# Mutating a minibinder against the molybdopterin synthase sulfur carrier subunit

The target was the sulfur carrier subunit of molybdopterin synthase from a bacterium of the Terrabacteria group.

Target sequence: MSQVTVLLRGAYRDFAGRSRMSVDAATVGEALERAIEACPALRERVRDEHGRLREHLNVFANDEDIRRLDGERTALNEGDIVHLIPAISGG

Starting binder, 81 residues: GDNAIVTIRFSDDDGNRLTVRFRVSDMTPEKQAAVARRIARIFGDLRFVLAYYDVLDRVADLRAAGELGDEEFRIRIPKRQ

Modelled complex:
């Protein structure tokens, strides 16, 4: 478990009514679940009906897109930052 | 306040530059995202997009505190090796 920051950018900030959350998580997927538990309105904006990340959401661990890492299984270290960003690489 | 004008000047060490200038009251999340896509296209380096959102968050914090005036930010990121 590491204490990490989830940063909610653009529309995600508006959905949650806040720009950031501090959560304890070992992986990106856990960090997202802790954020959703803290703000249930995020669930439908972050996850589809199958529990997978929405196509129009980009998730970064620090400065790397998690699609270039291990996806939601990407391990997190103390002080890491997870960004939720409206799609910047669509299509 | 909401009528504040924010200017953000982006540059790298390859001569790519972009100036983004907006009235805070005009910036919707959709316009924010469109600007982010433009930044990504010009610089090809997502660190510029992250820095851009950091500025937007700073502007929002200043606005919430009643301290927002016209602001100018510079984002200069050297190319990775």
């Amino acid at each position: 478990m590491s204490q990490v920051t989830v940063l909610l950018r653009g529309a995600y900030r508006d959905f949650a009514g806040r720009s950031r959350m501090s959560v304890d998580a070992a992986t990106v997927g856990e960090a997202l679940e802790r954020a959703i538990e803290a703000c249930p309105a995020l669930r439908e904006r972050v996850r589809d009906e199958h529990g997978r990340l929405r196509e129009h959401l980009n998730v970064f661990a620090n400065d790397e897109d998690i699609r270039r890492l291990d996806g939601e299984r990407t391990a997190l270290n103390e002080g890491d930052i997870v960004h939720l960003i409206p799609a910047i690489s669509g299509g | 306040g909401d009528n504040a004008i924010v200017t953000i000047r982006f540059s790298d060490d390859d001569g790519n530059r972009l100036t983004v200038r907006f009235r805070v009251s005009d910036m919707t999340p959709e316009k924010q995202a469109a600007v982010a896509r433009r930044i990504a296209r010009i610089f090809g380096d997502l660190r510029f997009v992250l820095a851009y959102y950091d500025v937007l968050d700073r502007v929002a914090d200043l606005r919430a505190a009643g301290e927002l005036g016209d602001e100018e930010f510079r984002i200069r990121i050297p190319k990775r090796q």

The site on the target combined the basic residues R9 and R13, the acidic D63, and a largely nonpolar surface that included F60, H83, I85 and I88. Helix 1 of the starting binder placed P29 against target A11 and R37 against target I88. Helix 2 laid L46, V49, L50 and Y53 across the nonpolar surface and met the target's arginines with D54 and D57. From a loop, binder R80 formed salt bridges with target D63 and E64.

All structures and changes in binding described here were computed, not measured. Each step tested a mutation on the best design so far, called the reference.

## Step 1: Y53->Q

In the prediction, Y53->Q seemed to diminish affinity greatly. The tyrosine, on helix 2, had rested against target R9 and I85 and made a backbone hydrogen bond to R9. With glutamine, the binder could not be placed reliably on the target. A smaller, flexible amide probably could not replace the broad surface of the phenol ring. The starting design remained the reference.

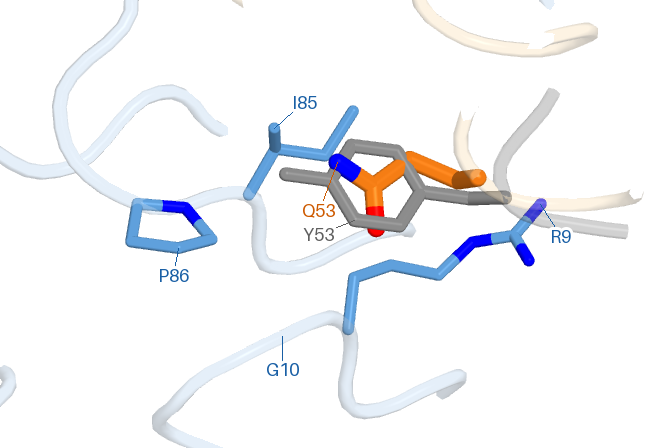
Y53->Q, with the old side chain in gray, the new one in orange, and target R9, G10, I85 and P86 in blue. The close-ups each come from a single predicted structure, whose polar contacts are dashed; the text follows the consensus of the predictions, so the two can differ.

## Step 2: L50->K

Computed against the reference, L50->K was negative for binding. This helix 2 leucine had packed against target F60, D63 and H83, whereas the lysine variant had no dependable bound structure. Although lysine might in principle have paired with target D63, the cost of partly burying a charge beside an aromatic ring may have been greater. L50 was retained.

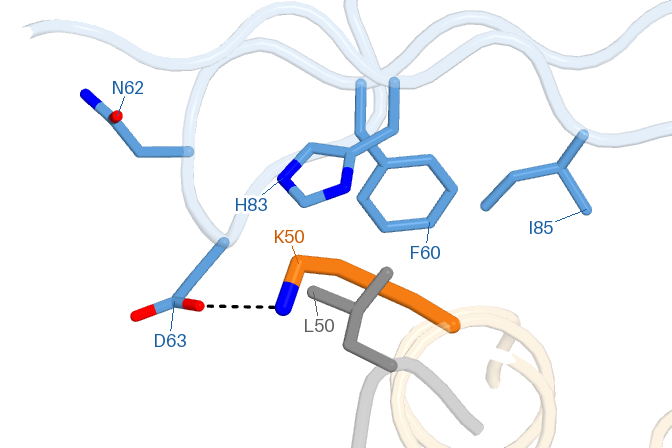
L50->K beside target F60, N62, D63, H83 and I85.

## Step 3: A33->F

What A33->F did, in essence, was reduce predicted binding. The helix 1 alanine had only grazed target P86. A larger side chain can sometimes extend such a contact, but here the binder's position became uncertain, which suggested too little room for a phenyl ring. The mutation was discarded.

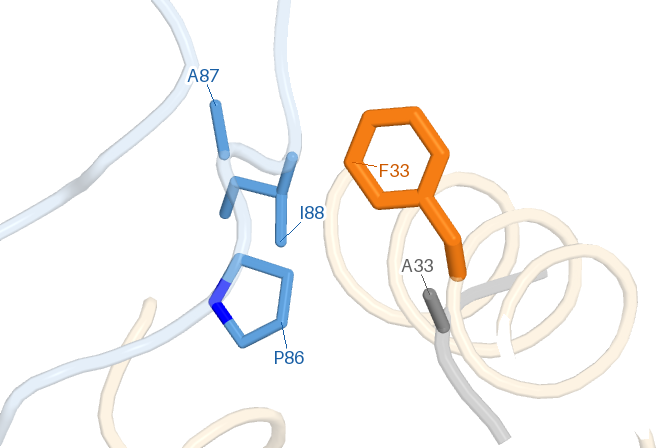
A33->F near target P86, A87 and I88.

## Step 4: D54->K

D54->K appeared to weaken the modelled affinity. On helix 2, the aspartate had formed a salt bridge with target R9, and no convincing complex emerged with lysine in its place. Reversing the charge presumably exchanged attraction to the arginine for repulsion. The reference kept D54.

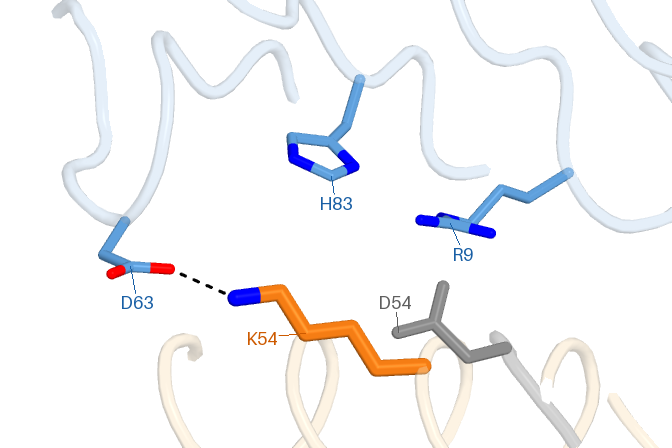
D54->K with target R9, D63 and H83.

## Step 5: A60->E

Relative to the reference, the computed outcome of A60->E was positive for binding. Alanine at this helix 2 position had scarcely reached target R13, while the longer glutamate lay against it. The contact was one of packing, with no salt bridge, although a negative charge near the arginine may also have helped. The design carrying E60 became the reference.

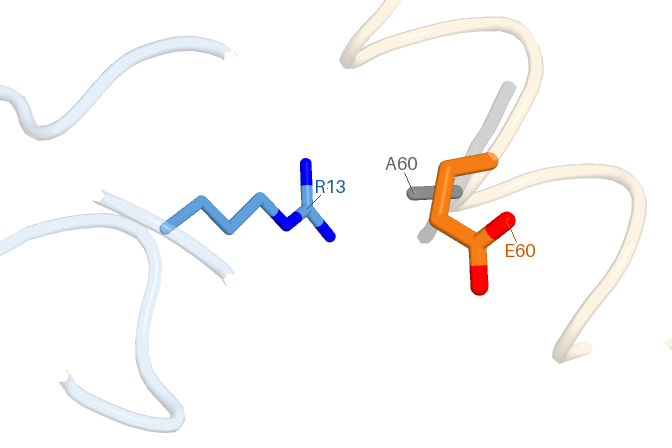
A60->E next to target R13.

## Step 6: Y53->F

The effect of Y53->F was to reduce predicted binding sharply. Phenylalanine preserved the packing against target R9 and I85 and added target P86, while binder R37 gained a hydrogen bond to the backbone of target A87. These contacts did not explain the loss. Since the two side chains differ only by a hydroxyl, that group appeared to matter. Y53 stayed.

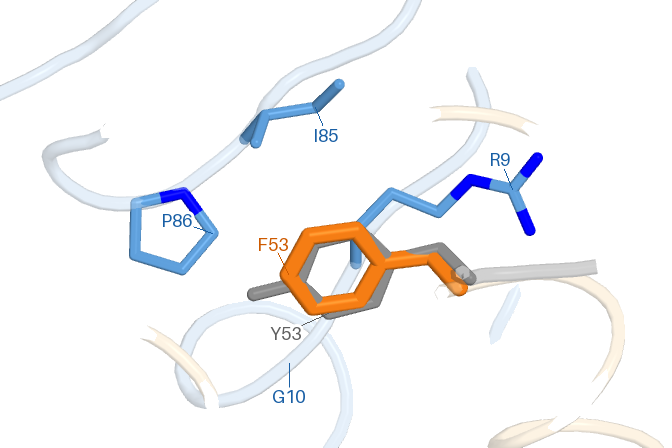
Y53->F among target R9, G10, I85 and P86.

## Step 7: D54->E

D54->E seemed to lower the computed affinity. The charge on helix 2 was conserved, yet the salt bridge with target R9 gave way to a glancing contact. Glutamate is one methylene longer than aspartate, which probably put its carboxylate out of position. Together with the lysine result, this suggested that both charge and length counted, and D54 was kept.

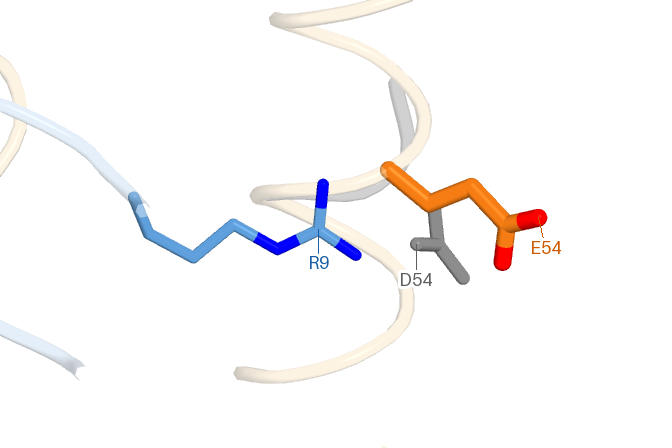
D54->E beside target R9.

## Step 8: L56->Q

When L56->Q was computed against the reference, the result favored binding. Neither leucine nor glutamine at this helix 2 position made a persistent contact with the target, so the interface offered no explanation. A polar side chain may have suited the local surroundings in the binder better, but that was conjecture. Q56 joined E60 in the new reference.

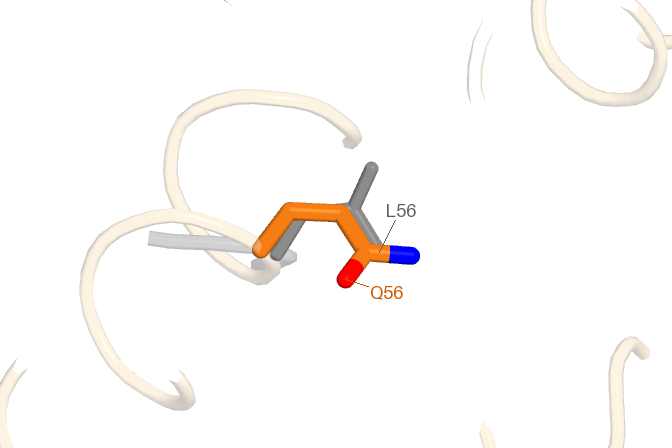
L56->Q, with no target residue close enough to be drawn.

## Step 9: Y53->F

What Y53->F did on the updated reference was again to cut predicted binding severely. Both rings lay against target R9 and I85, so the contacts once more left the loss unexplained. The repeat strengthened the inference that the hydroxyl was important, and showed how costly a conservative substitution could be. The reference was unchanged.

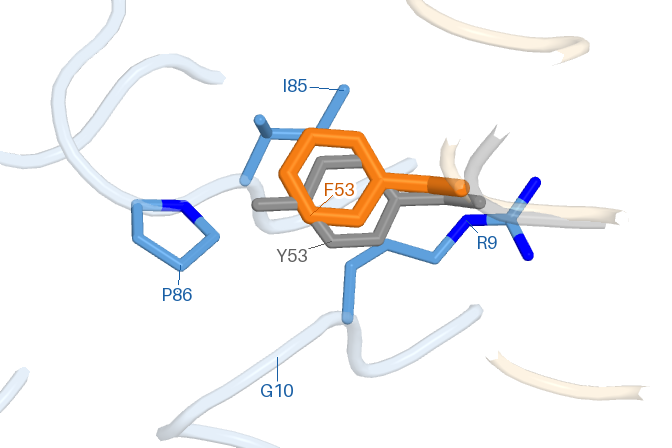
Y53->F shown with target R9, G10, I85 and P86.

## Step 10: Y53->I

Y53->I appeared to diminish predicted affinity by a wide margin. Where tyrosine had covered target R9 and I85, isoleucine left the binder without a well-defined placement. Isoleucine is hydrophobic, but it lacks both ring and hydroxyl and branches close to the backbone. Nonpolar bulk alone seemed insufficient here, and tyrosine was retained.

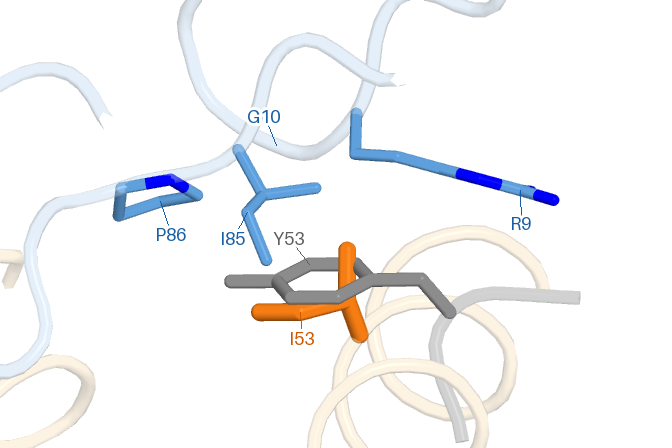
Y53->I near target R9, G10, I85 and P86.

## Step 11: L46->A

Compared with the reference, L46->A was computed to be positive for binding. The alanine on helix 2 kept the leucine's contact with target F60, and binder A40 now packed against target I88. Trimming the side chain may have let the binder settle more closely onto the target. A46 was carried forward with Q56 and E60.

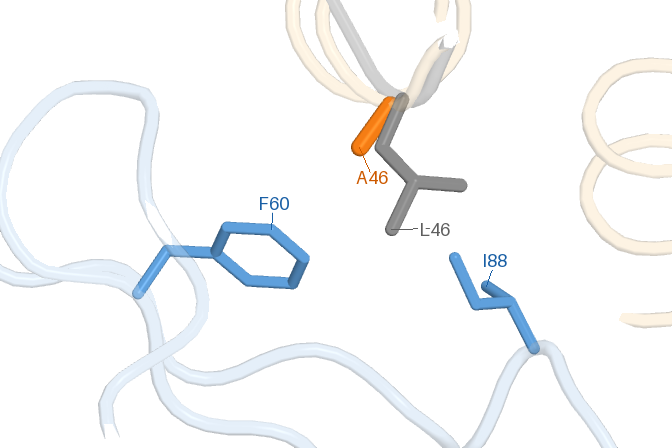
L46->A with target F60 and I88.

## Step 12: R37->E

In essence, R37->E reduced modelled binding. The helix 1 arginine had lain against target I88, whereas glutamate touched target S89 instead. The long aliphatic stem of arginine can cover a hydrophobic residue, and the shorter glutamate may have failed to do so, although the reversed charge could also have contributed. R37 remained.

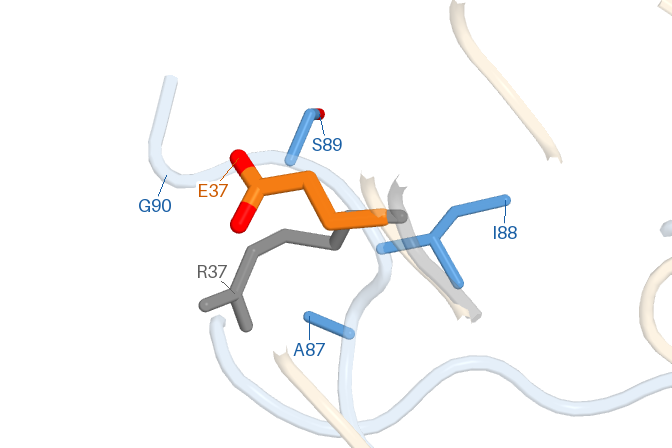
R37->E alongside target A87, I88, S89 and G90.

## Step 13: A36->L

A36->L seemed to cause a large drop in predicted affinity. On helix 1, leucine turned the alanine's marginal contact with target I88 into direct packing. Elsewhere, however, binder P29 lost target A11 and binder A40 lost target I88. The extra bulk probably propped the helix away from the surface, improving a local contact at the expense of the wider fit. The mutation was dropped.

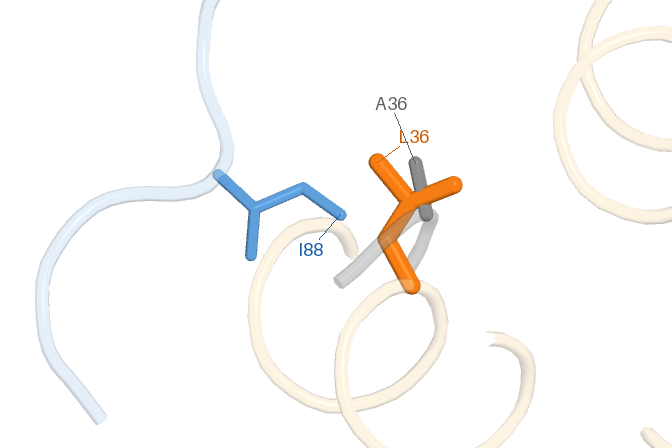
A36->L next to target I88.

## Step 14: D57->L

The computed outcome of D57->L was roughly flat for binding against the reference. The helix 2 aspartate had formed salt bridges with target R9 and R13, while leucine packed against target R20. Binder D61 also lost its salt bridge with target R13, but binder E60 switched from packing against that arginine to forming a salt bridge with it. In addition, binder P29 reached target G10, and binder Y53 regained its backbone hydrogen bond to target R9. The gains plausibly offset the losses, and the reference kept D57.

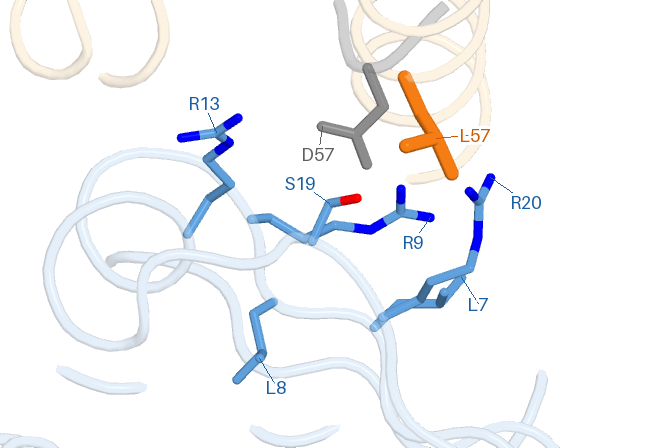
D57->L with target L7, L8, R9, R13, S19 and R20.

## Step 15: V35->M

What V35->M did was leave predicted binding much as it was. Neither side chain at this helix 1 position stayed in contact with the target, so exchanging one hydrophobic residue for another probably had little bearing on the interface. The mutation was not adopted.

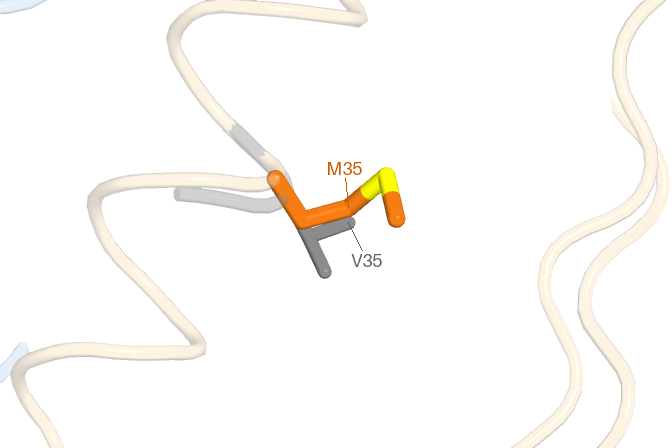
V35->M, with no target residue near enough to appear.

## Step 16: Y53->Q

Repeated on the current reference, Y53->Q again appeared to diminish computed affinity greatly. Tyrosine had still packed against target R9 and I85, and glutamine again gave no trustworthy bound arrangement. The mutations accepted since the first attempt had apparently not relieved the dependence on Y53, which was kept.

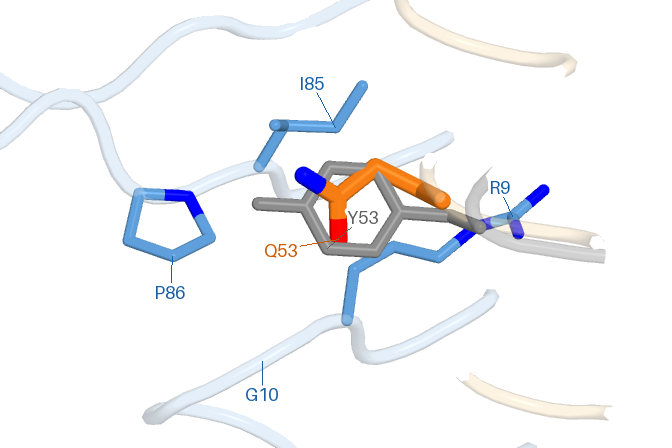
Y53->Q alongside target R9, G10, I85 and P86.

## The final design: L46->A + L56->Q + A60->E

The best design overall carried L46->A + L56->Q + A60->E and was predicted to bind far better than the starting design, with a confidently modelled interface.

Final sequence: GDNAIVTIRFSDDDGNRLTVRFRVSDMTPEKQAAVARRIARIFGDARFVLAYYDVQDRVEDLRAAGELGDEEFRIRIPKRQ

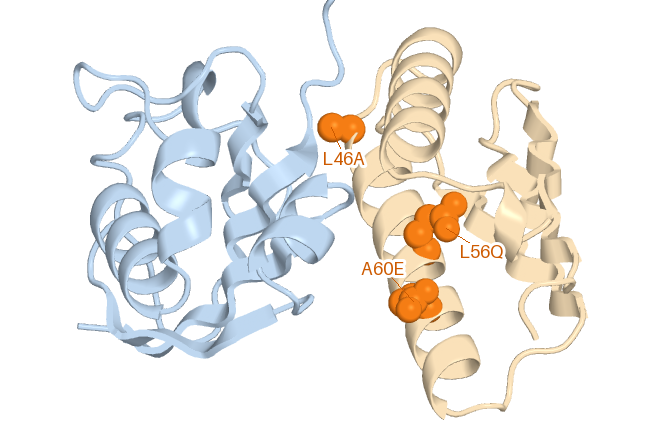
The final complex, with the target in pale blue, the binder in pale orange, and the side chains from L46->A + L56->Q + A60->E as orange spheres.

## What this target wants from a binder

Above all, the predictions favored tyrosine at binder position 53, against target R9 and I85. Glutamine, isoleucine and even phenylalanine were all far poorer. Around the target's arginines they favored acidic side chains of suitable reach: aspartate at 54 for R9, and glutamate at 60 for R13. Binder D57 and D61 also formed salt bridges there, although leucine was tolerated at 57.

On the nonpolar surface, the predictions favored leucine over lysine at binder position 50, alanine over leucine at 46 beside target F60, and arginine over glutamate at 37 beside target I88. Glutamine was preferred to leucine at 56, for no reason evident in the contacts. The interface also included binder P29 on target A11, binder A40 and V49 on target I88, and binder R47 and R80 at target D63, but these positions were never varied.

The changes to avoid, according to the predictions, were replacing binder Y53, reversing the charge at 37 or 54, lengthening the acid at 54, placing a positive charge at 50, and adding bulk at 33 or 36, where helix 1 appeared to fit best with alanine.